The target was UPF0213 protein HQ_3675A from Haloquadratum walsbyi.

Target sequence: MNDYHYVYIVECSDESLYTGYTTDVERRVREHNAGEGAKYTRGRTPVQLVHFECFDTRSAALSREHEIKSYTREKKQQLAEEGTDINQP

Starting antibody Fv, with heavy (HC) and light (LC) chains each numbered sequentially: VH: QVQLVQSGAEVKKPGASVKVSCKASGYTFTDYRINWMRQAPGQGLEWMGWIDPKKGKTTYADKFQGRVTFTLDTSISTAYMELSRLRSDDTAVYYCARLWNIRALDLNNGDIWGQGTLVTVSS VL: DVVMTQSPLSLPVTLGQPASISCRSSQSLLGPSNNNYLHWYLQKPGQSPQLLIYLALLRESGVPDRFSGSGSGTDFTLKISRVEAEDVGVYYCMQTKQRPYTFGQGTKLEIK

The two are predicted to dock like this:
């Protein structure tokens, strides 16, 4: 059984981008959309997952979360649009 | 309740065309690409390309370029694959699928495949 | 095209024992954010393929935790910790890093 750590980005209903940490991305997105997520997102549902990264350790994930939180909206958007074909709409 | 339902089996002669339908239900059809794959009897899977329902953009694997056409009828949430100038080695089960991508992790998550459509090409 | 090579192609396994399937790609499947665009499917007899593992590591909803994926870059492994009768079928790896999307040849798992 693998315990992974995730950094993720959701797009909120006002088109703002929220970066978070979780051990279960699907559960966390559901929590946000049920109004049980972060304070920031509660007035901005529904949210849509646009990016995530998987890490072996909590500390690596939290360090990356801190880094991404410092990005501009444009840089977060660019990260979410990384150039693999399957990530395009 | 999310599903893709394909049209029934077809028997065709060499040189003919076939059009397979793929009807989506339980999710917003225009938000996700429809991919097409095929599998010859006893063989592995082969990707044929995709169509983007929102923009109408199509992509075809080079092997099928010029013989395959993907189309849509968004009013009935249906995708179509037409393969022309059929040969005996086109005998296969054809699948439509909404393949996994990051946007499929929303409330209607997952990787969804149709049940398959057997197309038999014989003289 | 990215060539996907599976081994073994035939895998007879004793019920309750572990199984391991290898998949190698001719090019790296690692994306810019350290995600590997490698996915594992099971096609049970008479059924459509079903997704087991996405992005090399992550279990699809409803897939038992006896299935796990590992690897990065060009070398990937699917493991089944204890094979059950319902696991019989053909396993495929598939890459979606670049077009055309390509599948491995398949690994037929059978109970011996």
């Amino acid at each position: 059984m693998n315990d992974y750590h995730y950094v993720y980005i959701v797009e909120c209903s006002d088109e703002s981008l929220y970066t978070g940490y979780t051990t279960d991305v699907e559960r966390r997105v559901r929590e946000h959309n049920a109004g049980e997520g972060a304070k920031y997102t509660r007035g901005r549902t529904p949210v849509q997952l646009v990016h995530f990264e998987c890490f072996d350790t909590r500390s690596a994930a939290l360090s990356r979360e801190h880094e991404i939180k410092s990005y501009t909206r444009e840089k977060k958007q660019q990260l979410a649009e990384e150039g693999t074909d399957i990530n395009q709409p | 309740q999310v599903q893709l339902v394909q049209s029934g089996a077809e028997v065709k002669k060499p040189g003919a065309s076939v059009k397979v339908s793929c009807k989506a239900s339980g999710y917003t059809f225009t938000d996700y690409r429809i991919n097409w794959m095929r599998q010859a009897p006893g063989q592995g899977l082969e990707w044929m390309g995709w169509i983007d329902p929102k923009k109408g953009k199509t992509t075809y694997a080079d092997k099928f370029q010029g013989r395959v056409t993907f189309t849509l009828d968004t009013s009935i949430s249906t995708a179509y694959m037409e393969l022309s100038r059929l040969r005996s080695d086109d005998t296969a089960v054809y699948y439509c699928a909404r393949l996994w991508n990051i946007r499929a992790l929303d409330l209607n998550n997952g990787d969804i495949w149709g049940q398959g459509t057997l197309v038999t090409v014989s003289s | 095209d990215v060539v996907m090579t599976q081994s073994p192609l035939s895998l007879p396994v004793t019920l309750g024992q572990p199984a391991s399937i290898s998949c190698r790609s001719s090019q790296s499947l690692l994306g810019p954010s350290n995600n590997n665009y490698l996915h594992w499917y099971l096609q049970k007899p008479g059924q459509s393929p079903q997704l087991l593992i996405y992005l090399a590591l992550l279990r699809e909803s409803g897939v038992p935790d006896r299935f796990s994926g590992s690897g990065s870059g060009t070398d990937f492994t699917l493991k089944i910790s204890r094979v059950e009768a319902e696991d019989v079928g053909v396993y495929y790896c598939m890459q979606t890093k670049q077009r055309p999307y390509t599948f491995g040849q398949g690994t037929k798992l059978e109970i011996k």

Every structure and binding outcome described here was computed rather than measured.

The first mutant combined HC N101L with LC G31N/N35Q. Of the original residues, only LC Asn35 made a steady contact, a hydrogen bond to the backbone of target Phe52. The combination was predicted to be deleterious, and the starting design remained the incumbent. No reliable pose emerged, so disruption of that bond by the longer glutamine was only a possible cause.

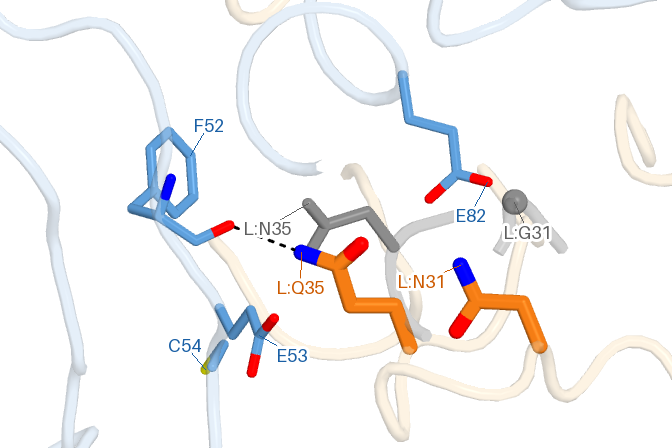
LC G31N/N35Q is shown with target Phe52, Glu53, Cys54 and Glu82, with old side chains gray, new ones orange and target residues blue. Each close-up shows one of several predicted models, with close polar atoms joined by dashes; the text follows the consensus of the predictions, so the two can differ.

HC W100L/I102L was tried with LC T96S. HC Trp100 had rested against target Phe52, HC Ile102 against target Leu49, Val50 and Phe52, and LC Thr96 against target Ile86. The predicted effect was neutral, and the incumbent stayed. The new contacts were uncertain, but the leucines may have preserved enough hydrophobic character.

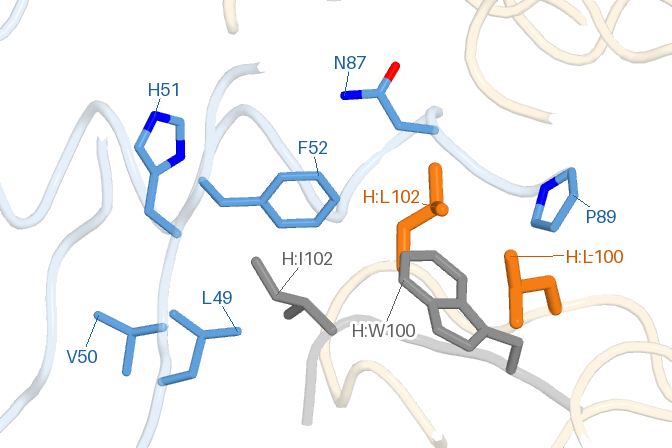
HC W100L/I102L appears with target Leu49, Val50, His51 and Phe52.

HC W50H replaced a tryptophan that had no persistent target contact. It was predicted to be probably deleterious and was set aside. The mutant could not be placed confidently on the target, leaving the result unexplained.

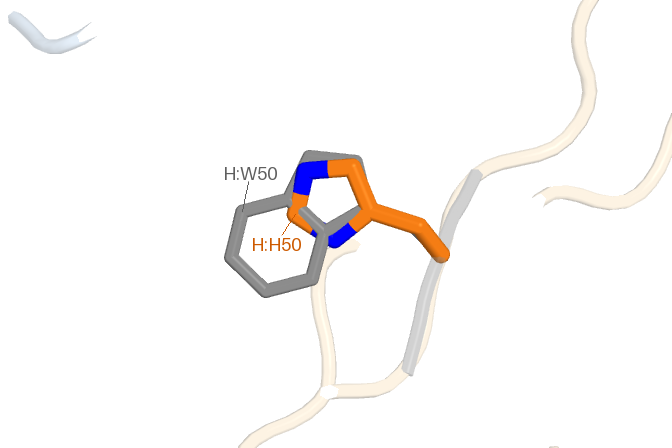
HC W50H is shown with the old binder laid onto the new pose and no target residue close enough to draw.

HC I102F/N109R was paired with LC L55V. HC Ile102 had covered target Leu49, Val50 and Phe52, LC Leu55 had also met that phenylalanine, and HC Asn109 had no steady partner. Prediction marked the set as probably deleterious. Its geometry was unresolved, although enlarging one side chain and shortening another could have spoiled the fit around target Phe52.

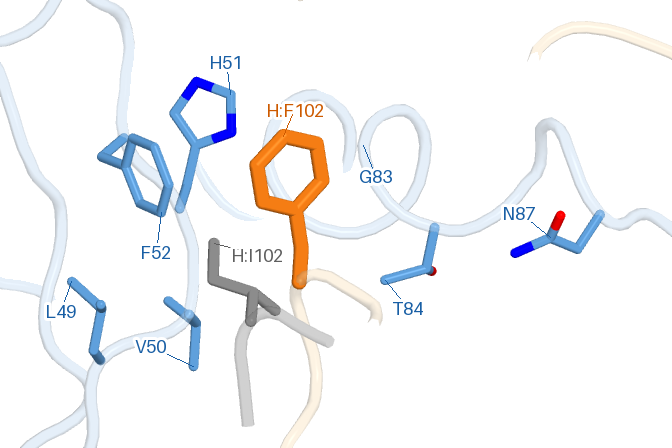
HC I102F is drawn with target residues including Leu49, Val50, His51 and Phe52.

LC Y37L removed an aromatic ring that lay against target Ile86. This replacement was predicted to be neutral and was not retained. There was no dependable pose, but the ring and its hydroxyl appeared dispensable in this background.

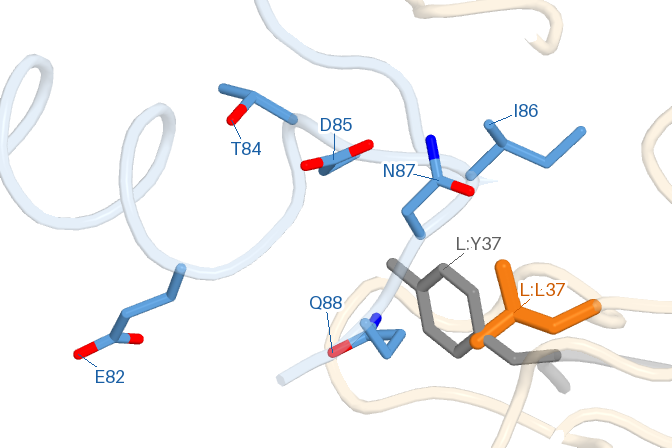
LC Y37L appears with target Glu82 and Thr84 through Gln88.

HC N109T changed a residue in the third heavy-chain binding loop that had no stable target contact. The prediction was deleterious. No trustworthy contacts were available to explain it, though a β-branched threonine might have altered the loop's shape.

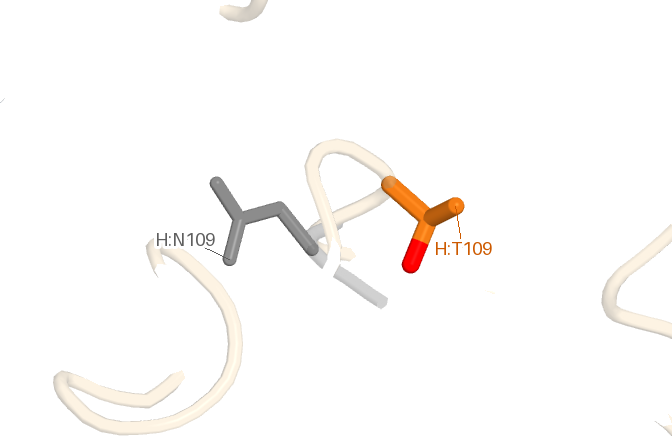
HC N109T is shown with the old binder superimposed on the new pose and no target residue within drawing range.

In HC R33L/D52V with LC Y37I, three polar side chains became aliphatic. HC Arg33 had formed a salt bridge with target Asp85, LC Tyr37 had touched target Ile86, and HC Asp52 lacked a steady contact. The mutant was predicted to be deleterious. Its pose was uncertain, and loss of the salt bridge was a plausible cause that could not be separated from the other changes.

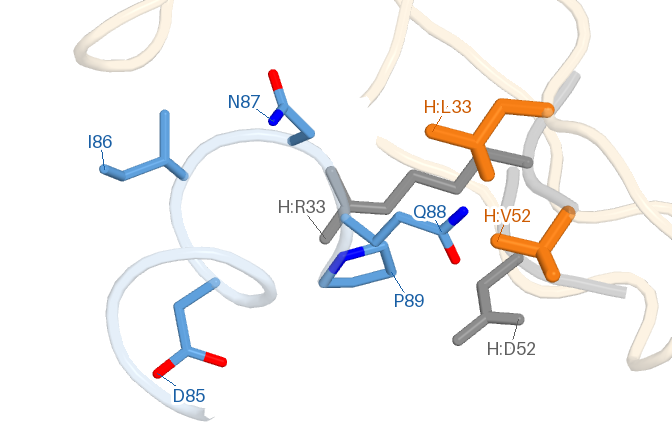
HC R33L/D52V is shown with target Asp85 through Pro89.

HC L105Y was combined with LC L58I/T96E. HC Leu105 had contacted target Leu49, LC Leu58 target Tyr6 and Phe52, and LC Thr96 target Ile86. The predicted effect was probably deleterious, so the starting design was still the incumbent. Without a reliable structure, poorer packing and a new charge beside target Ile86 remained conjectures.

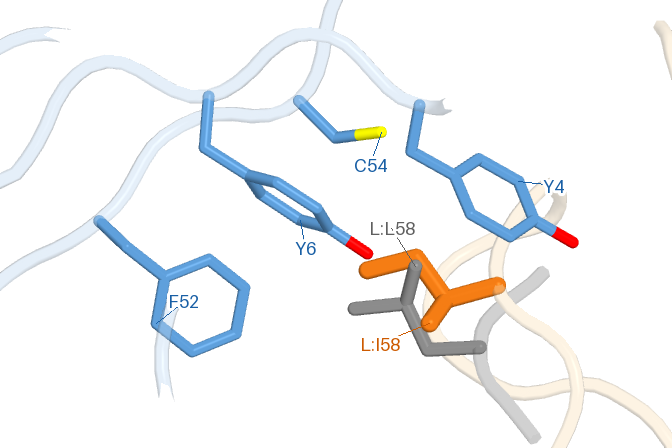
LC L58I appears with target Tyr4, Tyr6, Phe52 and Cys54.

Another mutant joined HC W50K to LC Y37W/Y101H. HC Trp50 had no steady partner, whereas LC Tyr37 leaned on target Ile86 and LC Tyr101 only grazed it. The set was predicted to be beneficial and became the incumbent. In a shifted pose, HC Lys50 hydrogen-bonded to the backbone of target Gln88 and, like LC His101, lay against target Pro89. LC Trp37 packed against target Glu82 and hydrogen-bonded to it. Fuller engagement of the target's C-terminal region may have helped, but no single replacement could be credited.

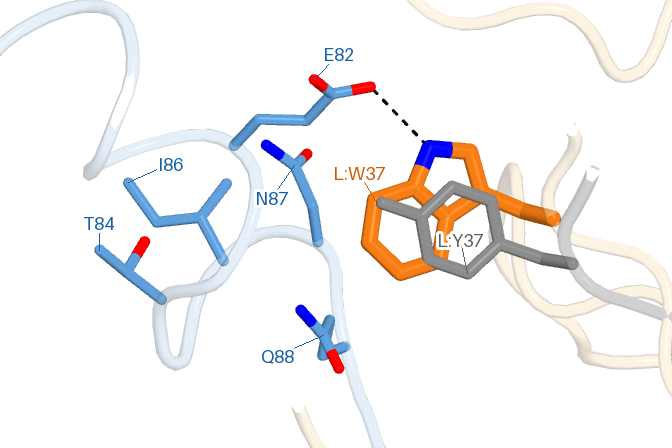
LC Y37W is drawn with target Glu82, Thr84, Ile86, Asn87 and Gln88.

On this background, HC L99W enlarged a residue that touched target Pro89. It was predicted to be deleterious and was discarded. The binder moved, and HC Arg33, Trp99 and Trp100 all hydrogen-bonded to target Gln88. However, HC Trp100 left target Phe52, while target Glu82 lost its bond to LC Ser33 and its packing with LC Trp37. The bulky ring seemed to have forced an unfavorable exchange of contacts.

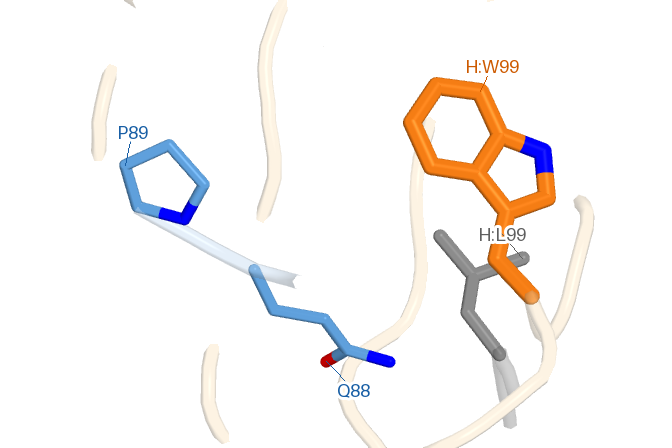
HC L99W is shown with target Gln88 and Pro89.

HC K50W with LC W37Y/L57R restored two starting residues and introduced an arginine. HC Lys50 had engaged target Gln88 and Pro89, LC Trp37 target Glu82, and LC Leu57 target Tyr4. This mutant, predicted to be beneficial, took over as the incumbent. HC Trp50 merely brushed target Asp85, while LC Tyr37 kept the interactions with target Glu82 and also touched target Gly83. LC Arg57 still lay against target Tyr4 but added a hydrogen bond to the backbone of target Cys54 and a salt bridge with target Asp56. Arginine likely suited the site because its aliphatic stem could pack while its charged tip reached polar partners.

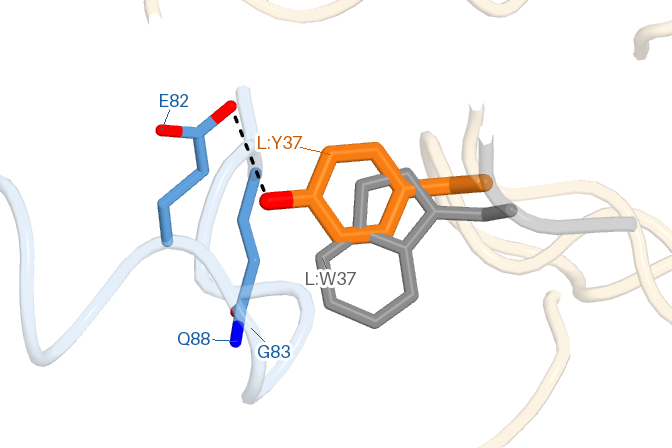
LC W37Y appears with target Glu82, Gly83 and Gln88.

HC N101T/L105K was then tested with LC R57N. HC Asn101 had skimmed target Gly83, HC Leu105 had met target Leu49 and Phe52, and LC Arg57 had engaged target Tyr4, Cys54 and Asp56. The prediction was neutral, leaving the incumbent in place. In an altered pose, HC Thr101 hydrogen-bonded to the backbone of target Ile86, HC Lys105 touched target Gln48, and HC Arg33 gained contacts with target Gln88 and Pro89. LC Asn57 held target Tyr4 through packing and a hydrogen bond from its own backbone. These gains may have offset the lost salt bridge.

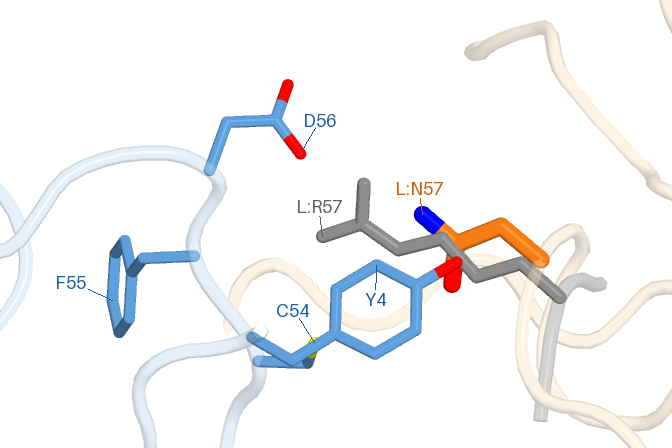
LC R57N is shown with target Tyr4, Cys54, Phe55 and Asp56.

LC H101Y reverted a histidine that packed against target Asp85 and hydrogen-bonded to it. The reversion was predicted to be neutral, so histidine was kept. Tyrosine made both interactions too, which probably explained the tolerance. The pose also shifted, trading some light-chain contacts with target Glu82 for heavy-chain contacts with target Asp85 and Gln88.

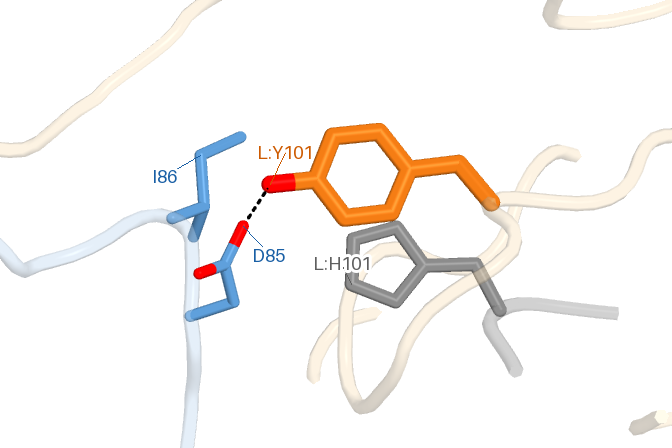
LC H101Y is drawn with target Asp85 and Ile86.

HC I102L was combined with LC R57P/T96S. HC Ile102 had spanned target Leu49 through Phe52, LC Arg57 had held target Tyr4, Cys54 and Asp56, and LC Thr96 had scarcely reached target Asp85. The mutant was predicted to be strongly deleterious. In the rearranged complex, HC Leu102 kept only Phe52 of that target strand and turned toward target Gly83 and Asn87. LC Pro57 retained only target Tyr4, which LC Leu58 no longer touched. New contacts, including a hydrogen bond from LC Ser96 to the backbone of target Ile86, apparently could not make up for these combined losses.

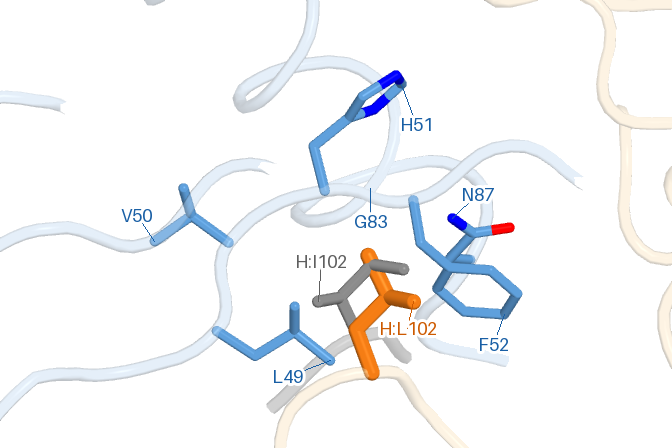
HC I102L appears with target Leu49 through Phe52, Gly83 and Asn87.

LC R57L reverted only the arginine that contacted target Tyr4, Cys54 and Asp56. The replacement was predicted to be deleterious, and arginine stayed. Leucine made just a glancing contact with target Tyr4, although hydrogen bonds appeared elsewhere to target Glu26, Gln48 and Asn87. This comparison isolated the advantage of LC Arg57, which probably arose from its salt bridge, hydrogen bond and closer packing.

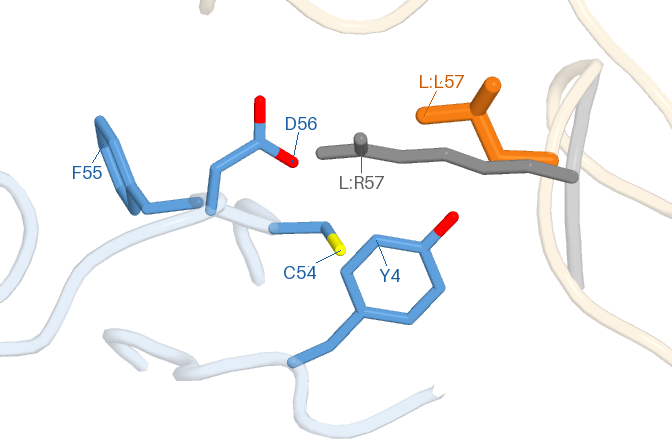
LC R57L is shown with target Tyr4, Cys54, Phe55 and Asp56.

LC P32D replaced a proline that lightly touched target Glu82. Predicted to be beneficial, the mutant became the incumbent. The pose shifted, the backbone of LC Asp32 hydrogen-bonded to target Arg64 and Glu82, and LC Arg99 gained a salt bridge with target Asp85. Proline lacks a backbone NH, so replacing it supplied a hydrogen-bond donor. The new bonds presumably outweighed repulsion between the aspartate and nearby target Glu82.

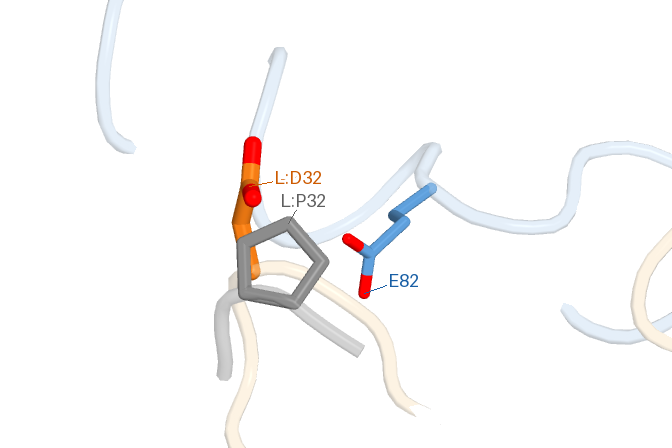
LC P32D is drawn with target Glu82.

This mutant was the best design overall, carrying LC P32D/L57R/Y101H with the original heavy chain. Together the replacements were predicted to be strongly beneficial relative to the start, and the interface was modelled with moderate confidence.

Final design: VH: QVQLVQSGAEVKKPGASVKVSCKASGYTFTDYRINWMRQAPGQGLEWMGWIDPKKGKTTYADKFQGRVTFTLDTSISTAYMELSRLRSDDTAVYYCARLWNIRALDLNNGDIWGQGTLVTVSS VL: DVVMTQSPLSLPVTLGQPASISCRSSQSLLGDSNNNYLHWYLQKPGQSPQLLIYLARLRESGVPDRFSGSGSGTDFTLKISRVEAEDVGVYYCMQTKQRPHTFGQGTKLEIK

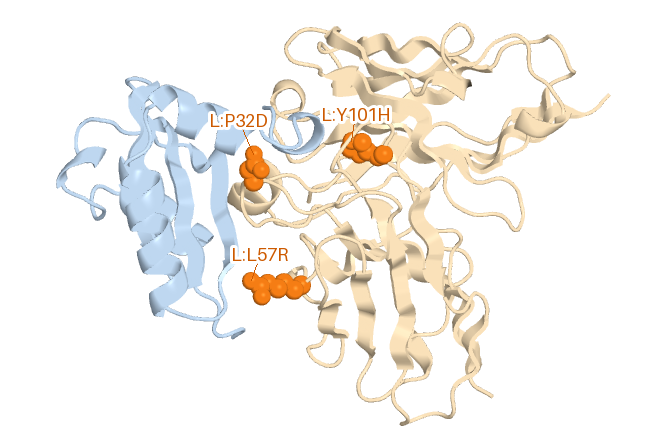
The whole final complex is shown with the target pale blue, the binder pale orange and side chains that differ from the start as orange spheres.

For this target, the predictions favored a hydrophobic center surrounded by polar contacts. HC Trp100, Ile102 and Leu105 and LC Leu55 and Leu58 gathered around target Phe52, with HC Ile102 extending along the strand to target Leu49 and LC Asn35 hydrogen-bonding to that strand's backbone. Arginines suited the target's aspartates, with LC Arg57 facing target Asp56 and both HC Arg33 and LC Arg99 facing target Asp85. Target Glu82 was served by hydrogen-bond donors at LC Ser33, LC Tyr37 and the backbone of LC position 32, although a need for aspartate itself at that position was not established. LC position 101 accepted histidine or tyrosine.

The predictions disfavored proline at LC position 32, leucine at LC position 57, tryptophan at HC position 99, and combinations that removed HC Arg33 or gave up both strand packing and the bridge to target Asp56. They also disfavored HC N109T and probably HC W50H, a warning that residues without steady target contacts were not necessarily free to change.